# Shaping a minibinder for a DUF1858 protein

The target is a bacterial DUF1858 domain-containing protein, possibly one domain of a longer chain.

Target sequence: MNTTKKLVTKDSVIGDVIRENPGAKDVIQKYFGGGCFTCPGINMESISFGSMMHNLDPEKIVREINELAD

Starting binder, 93 residues: SKKERKEIKRFLLSALRRAGVSVSGFEEEIIDEIVDSSEFRTYYRNILKNGYMPEKFLEMYDGLFAKKVATFARNFKKNALRERERERLRFNQ

A model of the two together, with the target as the first chain:
Amino acid sequence: MNTTKKLVTKDSVIGDVIRENPGAKDVIQKYFGGGCFTCPGINMESISFGSMMHNLDPEKIVREINELAD
Amino acid sequence: SKKERKEIKRFLLSALRRAGVSVSGFEEEIIDEIVDSSEFRTYYRNILKNGYMPEKFLEMYDGLFAKKVATFARNFKKNALRERERERLRFNQ
């Protein structure tokens, strides 16, 4: 029995999302483009911040990431 | 503070100019939208929380941050012009 899985939200930090959710990097690259995954900025930047800067709906990205595990 | 906000706005204007986008007439609105957003305030706070000086941290990201600012600026102008067109069409009825 696996307990509750913490869901990614629009306020989740991108670096944490990538480390905690296998496959999330590919979703993030699809929407935000290739980037520097070793740069400290991904540890400061939320999905909502990246979505704002790219004029994207953050809830679409969050849904895709949360669907990866199931 | 007012002094800190002014310095952040000046830095963001510099990043916008380094990005080389043509957004004349929208510059102040674009900068204000970024600075006043909860998304940017959270990002700024995260920088402080991790022990960085914000202006120096943003400078370290100058090339990548400038690209993000440029993307935001193009979309902001595009959306603003689209809204003006919608209003124009309404007035023609």

The target's site is largely helical and hydrophobic, built around Pro40, Met44, Phe49, Met52 and Met53, with acidic Glu45 in a loop. The binder meets it mainly through helices 3 and 5. All structures and binding effects here are computational estimates that await experimental testing.

Each step makes substitutions in the parent, the best binder so far. Residues belong to the binder unless marked as the target's.

## Step 1: Phe40Tyr and Lys68Gln

What happens when helix 3 gains a hydroxyl and helix 5 loses a charge?

Result: The pair is predicted to impair binding greatly. In the parent, Phe40 rests against target Phe49 and Lys68 forms a salt bridge with target Glu45. The variant cannot be placed reliably, perhaps because neutral glutamine cannot keep that bridge.

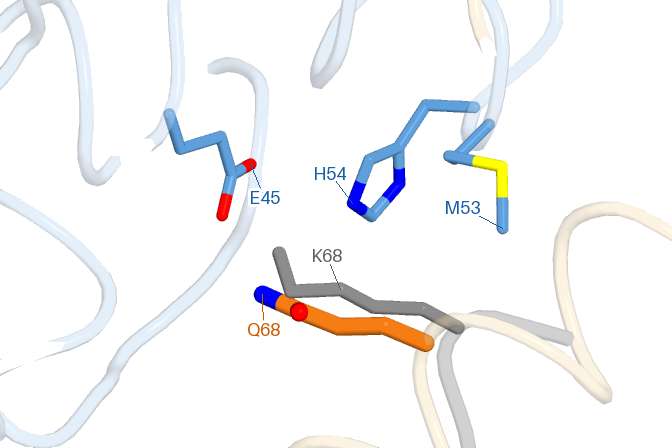
Lys68Gln overlaid on the parent's pose, with the old side chain gray, the new one orange, and target Glu45, Met53 and His54 blue. Only one of the repeated predictions is pictured each time, with dashes for its possible hydrogen bonds; the text goes by what most predictions agree on, which may be fewer bonds.

## Step 2: Tyr43Phe, Tyr61Phe and Leu64Glu

How does the binder respond to losing two hydroxyls and gaining an acid?

Result: The set is predicted to be harmless, and the parent stays. Phe43 in helix 3 still meets target Met44, Glu45 and Phe49. Loop residue 61 keeps target Pro40 but leaves Gly41, while Glu64 in helix 5 engages target Cys36 more fully.

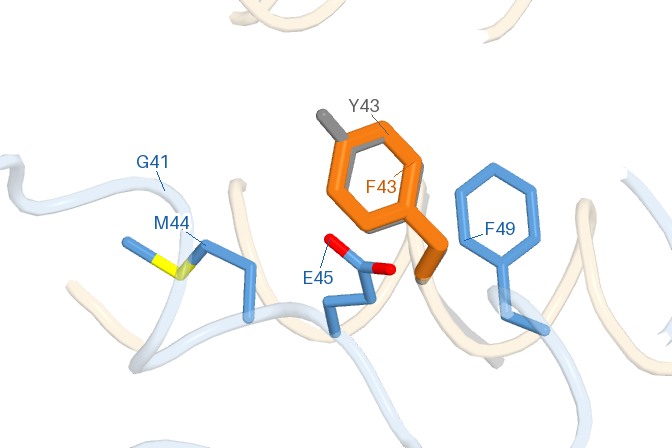
Tyr43Phe beside target Gly41, Met44, Glu45 and Phe49.

## Step 3: Tyr43Phe, Phe57Tyr and Tyr61Phe

What if the same hydroxyls go while helix 4 gains one?

Result: The modelled interface deteriorates, leaving no dependable placement. The parent's Phe57 lies against target Pro40, Gly41 and Met44. Tyrosine may fit poorly there in this particular combination, but its effect is not isolated.

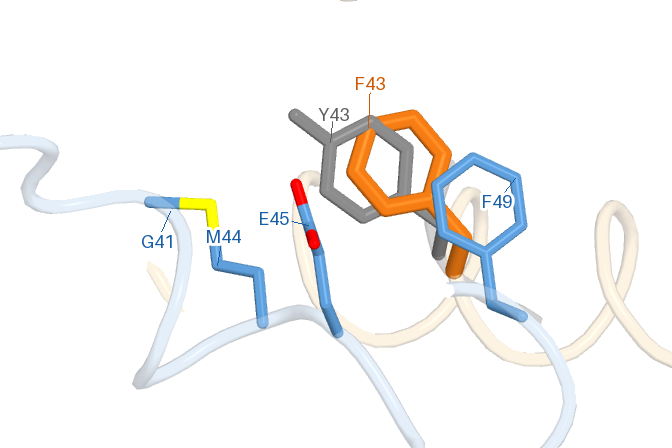
Tyr43Phe with target Gly41, Met44, Glu45 and Phe49.

## Step 4: Ser38Lys, Lys56Glu and Asn75Phe

What do two charge changes and a new ring on helix 5 do?

Result: They are predicted to improve binding greatly, and this variant becomes the parent. Where serine had no steady partner, Lys38 in helix 3 forms a salt bridge with target Asp11. Phe75 keeps target Asn55 and adds Met52 and Met53, whose flexible, nonpolar side chains suit a ring. Position 56 makes no lasting contact either way.

The binder also shifts: Asn50 hydrogen-bonds to the target's Asn43 backbone and Phe65 reaches target Cys39 and Pro40, while Ser37 and Glu39 lose packing.

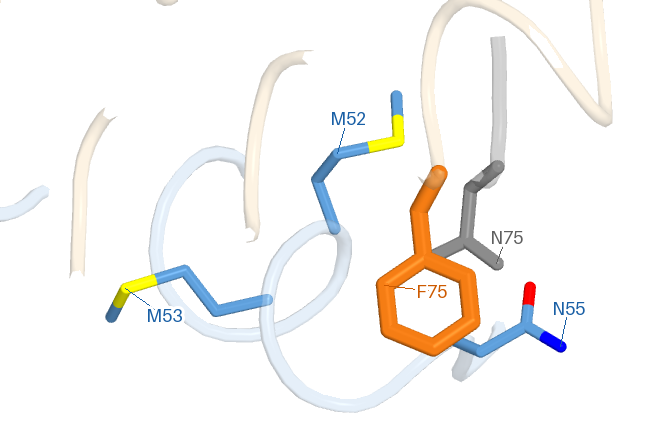
Asn75Phe near target Met52, Met53 and Asn55, with the old binder overlaid on the new pose.

## Step 5: Asn50Ser and Lys68Arg

How do a shorter polar residue and a larger basic one fare?

Result: By the model, this variant is less likely to bind. Arg68 keeps the bridge to target Glu45. Ser50 loses the bond to target Asn43, and Phe75 leaves target Asn55, but the contacts single out no cause.

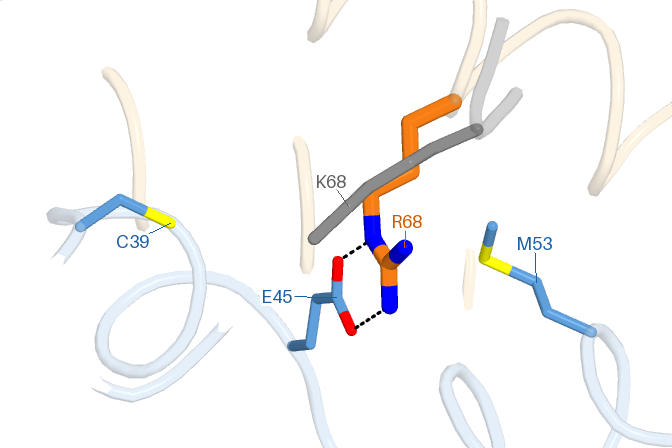
Lys68Arg with target Cys39, Glu45 and Met53.

## Step 6: Glu39Asn and Phe75Tyr

What follows from a short amide on helix 3 and a hydroxyl on helix 5?

Result: The modelled interface improves, and both substitutions carry forward. Glu39 only grazes the target, whereas Asn39 hydrogen-bonds to the target's Ser48 side chain and its Ser48 and Phe49 backbone. Tyr75 keeps phenylalanine's contacts, so the amide, both a donor and an acceptor, seems the likelier contributor, though neither is tested alone.

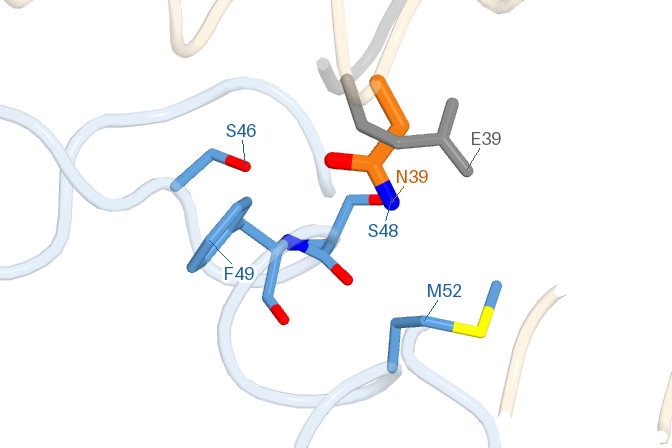
Glu39Asn beside target Ser46, Ser48, Phe49 and Met52.

## Step 7: Phe65Gln and Phe76Ile

What if helix 5 exchanges two rings for other side chains?

Result: This is predicted to be very harmful. Ile76 still meets target Met52, but polar Gln65 only brushes the surface where Phe65 covers target Pro40 and Gly41, suggesting a preference for nonpolar bulk. Asn39 and Asn50 also lose bonds to the target's backbone.

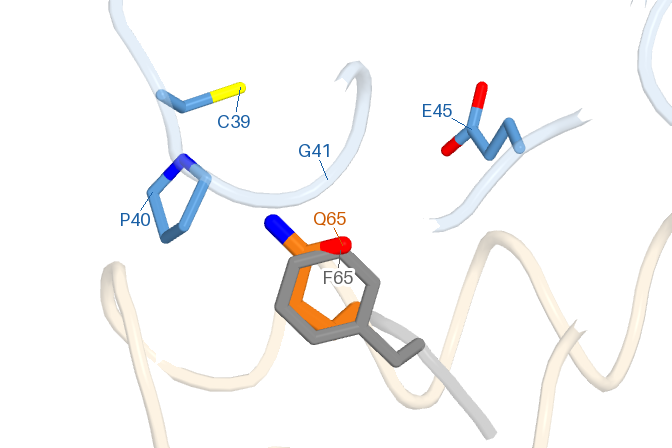
Phe65Gln near target Cys39, Pro40, Gly41 and Glu45.

## Step 8: Lys38Ser, Asn39Ser and Lys68His

How does shortening three polar side chains play out?

Result: It is predicted to impair binding. Ser38 loses target Asp11, Ser39 touches target Ser48 without hydrogen bonding, and His68 replaces the salt bridge to target Glu45 with a hydrogen bond. Reach and charge may both matter.

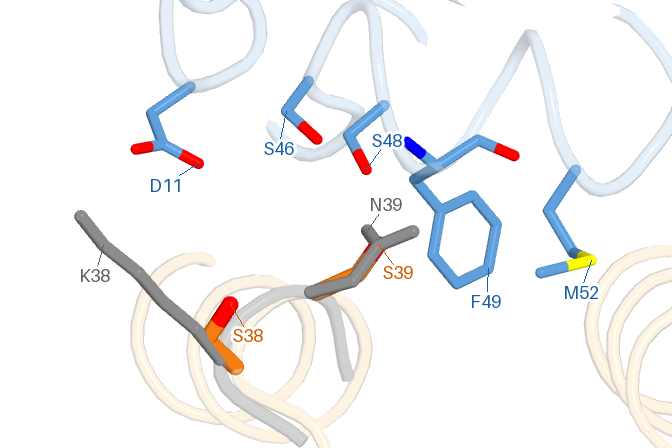
Asn39Ser and Lys38Ser with target Asp11, Ser48 and Phe49.

## Step 9: Tyr52His, Phe65Tyr and Phe72Val

What comes of altering aromatics in a loop and helix 5?

Result: The modelled interface deteriorates sharply. All three keep their partners, while His52 adds target Pro40 and Tyr65 bonds to the target's Gly41 backbone. The cost may lie elsewhere: Asn39 loses packing and a backbone bond at target Ser48, and Lys38 loses packing against target Asp11.

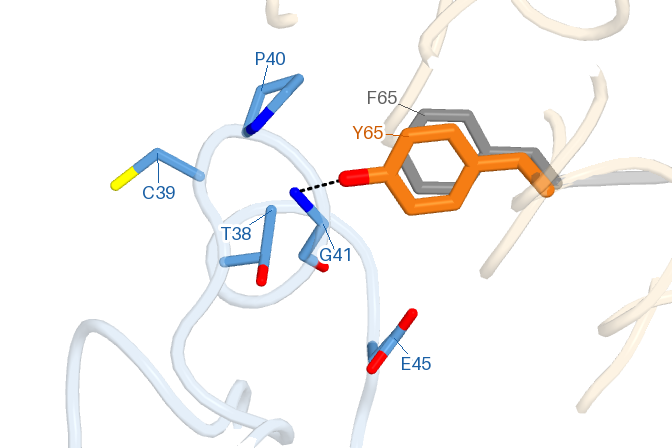
Phe65Tyr beside target Pro40, Gly41 and Glu45.

## Step 10: Asn39Glu, Tyr43Phe and Asn79Phe

What if glutamate returns alongside two new phenylalanines?

Result: Binding becomes much less likely, by the model. Glu39 touches target Ser48 but lacks asparagine's hydrogen bonds, a plausible cause. Phe43 keeps its contacts, and position 79, previously grazing the target from helix 5, has no steady partner.

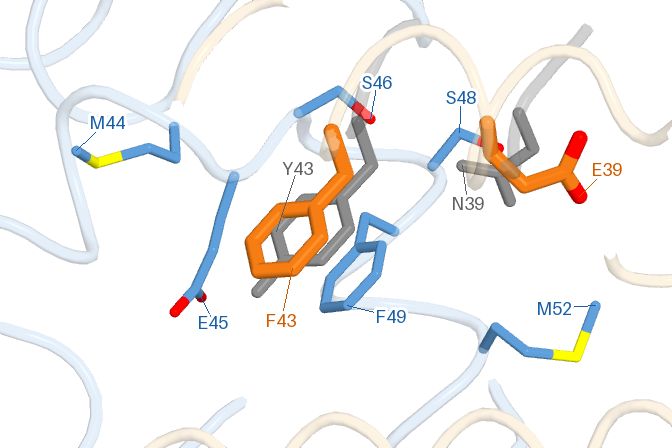
Asn39Glu and Tyr43Phe with target Met44, Glu45, Ser48 and Phe49.

## Step 11: Tyr61Phe, Phe65Gly and Lys68Thr

How do smaller side chains in and just before helix 5 fare?

Result: They are predicted to be very harmful, and no reliable arrangement emerges. Glycine removes the ring covering target Pro40 and Gly41 and may loosen the helix, while threonine cannot form a salt bridge with target Glu45.

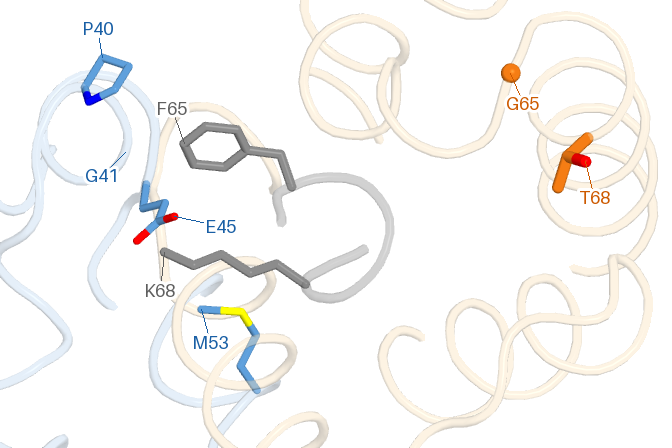
Phe65Gly and Lys68Thr overlaid on the parent's pose, with target Pro40, Gly41, Glu45 and Met53.

## Step 12: Met60Trp, Phe65Pro and Phe72His

What about a loop tryptophan with proline and histidine in helix 5?

Result: Predicted binding is severely impaired, and the binder's position is uncertain. Proline may distort the helix, and histidine brings polarity where Phe72 meets target Phe49 and Met52. The parent's Met60 only skims target Pro40.

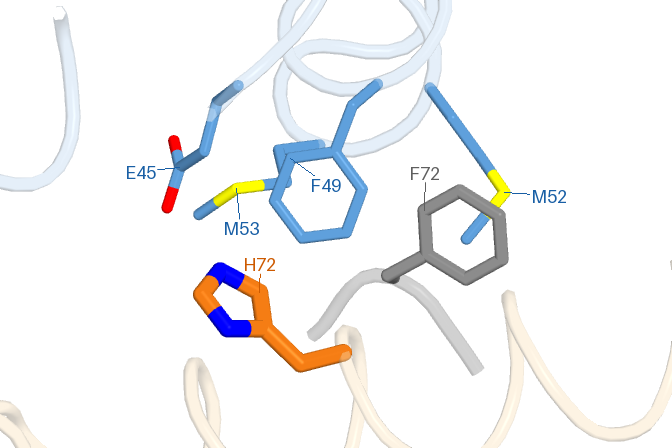
Phe72His near target Glu45, Phe49, Met52 and Met53.

## Step 13: Asn39Lys, Tyr43Val and Tyr52Phe

What does reworking helix 3 and the following loop do?

Result: The modelled interface deteriorates greatly. Lys39 meets target Ser48 and Met52 without asparagine's hydrogen bonds, and the smaller Val43 no longer reaches target Glu45. Either loss could contribute, while Phe52 retains target Met44.

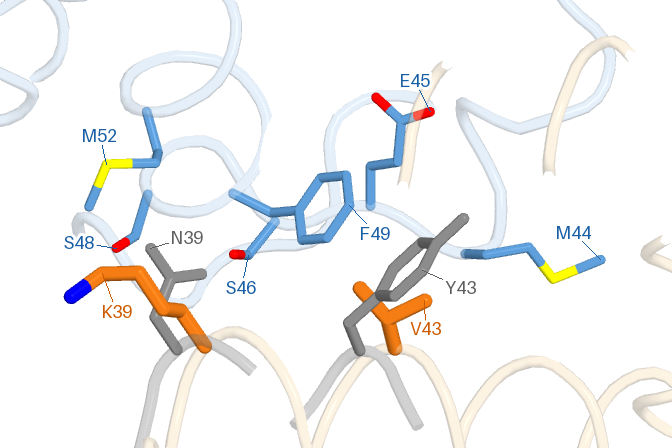
Asn39Lys and Tyr43Val with target Met44, Glu45, Ser48 and Met52.

## Step 14: Tyr61Phe, Tyr75Arg and Asn79His

How do arginine and histidine on helix 5 combine with a loop phenylalanine?

Result: They are predicted to impair binding greatly, with no trustworthy placement. Arginine puts a charge where Tyr75 lies across target Met52 and Met53, probably a poor match for methionines.

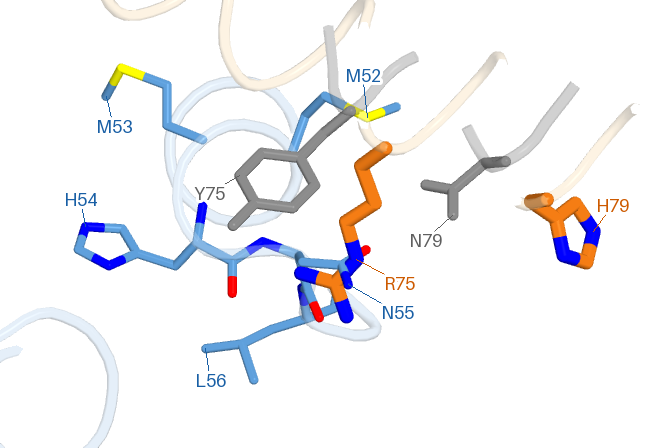
Tyr75Arg and Asn79His overlaid on the parent's pose, near target Met52, Met53 and Asn55.

## Step 15: Asn50Thr and Tyr75His

What if helix 3 takes threonine and helix 5 a smaller ring?

Result: Predicted binding is about unchanged, and the parent stays. Thr50 keeps target Met44 but loses the bond to target Asn43. His75 preserves tyrosine's packing and hydrogen-bonds to the target's Met52 and Met53 backbone, possibly compensating.

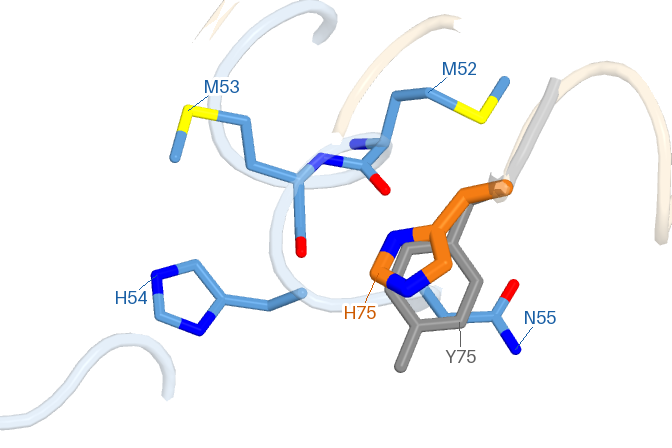
Tyr75His beside target Met52, Met53, His54 and Asn55.

## Step 16: Tyr61Met and Thr71Ser

What follows from a flexible loop side chain and one less methyl on helix 5?

Result: The model makes this variant far less likely to bind and cannot position it reliably. In the parent, Tyr61 meets target Pro40 and Thr71 meets target Met53. The ring, the methyl or both may supply needed packing.

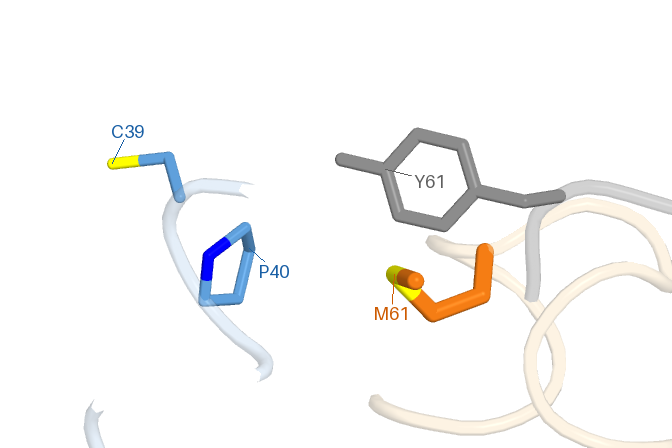
Tyr61Met with target Cys39 and Pro40.

## Step 17: Phe57Tyr, Phe65Met and Tyr75Phe

What happens when one ring gains a hydroxyl, another loses one, and a third becomes methionine?

Result: The set is predicted to be harmless but is not carried forward. Positions 57 and 75 keep their partners. Residue 65 moves from target Pro40 and Gly41 to Cys39, suggesting that another sizeable nonpolar side chain can serve.

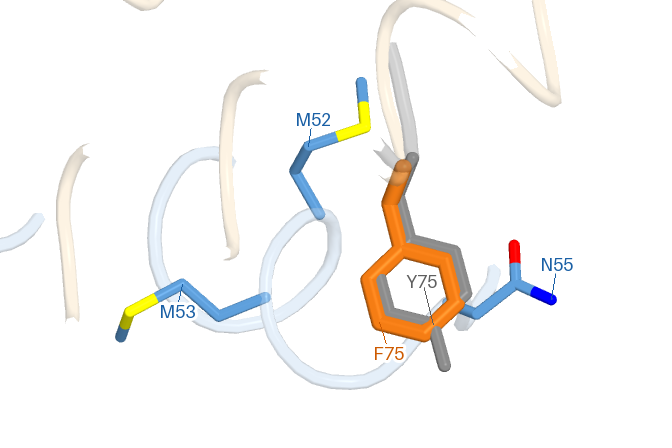
Tyr75Phe near target Met52, Met53 and Asn55.

## Step 18: Phe72Arg and Asn79Asp

How does helix 5 take a pair of opposite charges?

Result: They are predicted to be very harmful, and no convincing complex emerges. Charged arginine probably suits target Phe49 and Met52 poorly compared with Phe72, whereas the replaced Asn79 makes only glancing contact.

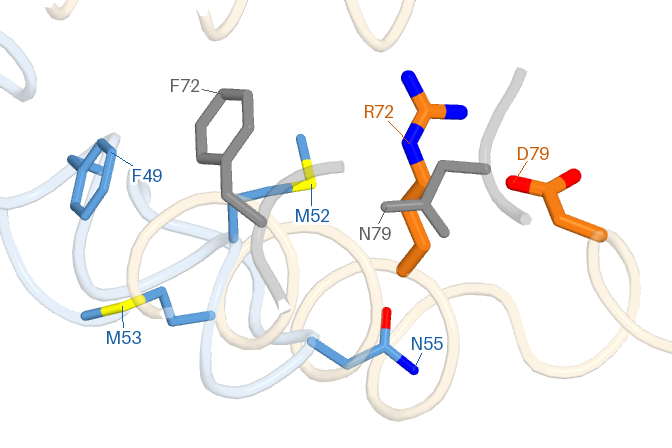
Phe72Arg and Asn79Asp overlaid on the parent's pose, with target Phe49, Met52, Met53 and Asn55.

## The final design

The best design comes from step 6. It carries Ser38Lys, Glu39Asn, Lys56Glu and Asn75Tyr, and is predicted to bind far better than the start, with a confidently modelled interface.

Final sequence: SKKERKEIKRFLLSALRRAGVSVSGFEEEIIDEIVDSKNFRTYYRNILKNGYMPEEFLEMYDGLFAKKVATFARYFKKNALRERERERLRFNQ

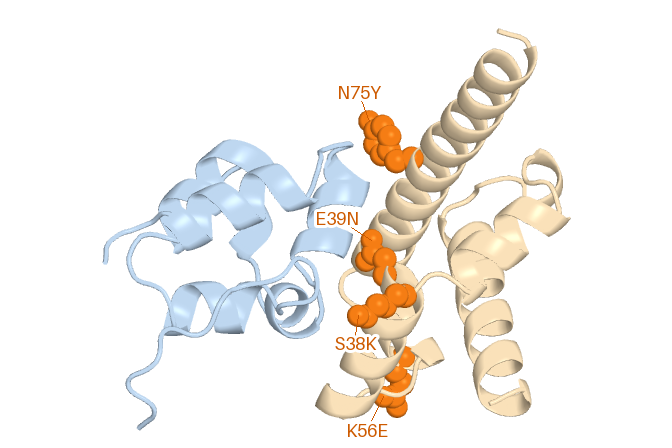
The final complex, with the target pale blue, the binder pale orange, and side chains that differ from the start as orange spheres.

## What does this target want from a binder?

The predictions favor broad hydrophobic cover with well-placed polar anchors. Binder Tyr43, Ile47, Tyr52 and Phe57 surround target Met44, while Tyr61 and a large nonpolar residue at 65 cover the area around target Pro40. Thr71, Phe72, Phe76 and a ring at 75 (tyrosine, phenylalanine or histidine) cover the target's Met52 and Met53 patch. The favored anchors are Lys38 for target Asp11, Lys68 for target Glu45, and Asn39 for target Ser48 and Phe49.

Because substitutions come in groups, individual preferences remain inferences. The predictions argue against replacing those anchors, putting arginine at 72 or 75, or placing glutamine, tyrosine, glycine or proline at 65.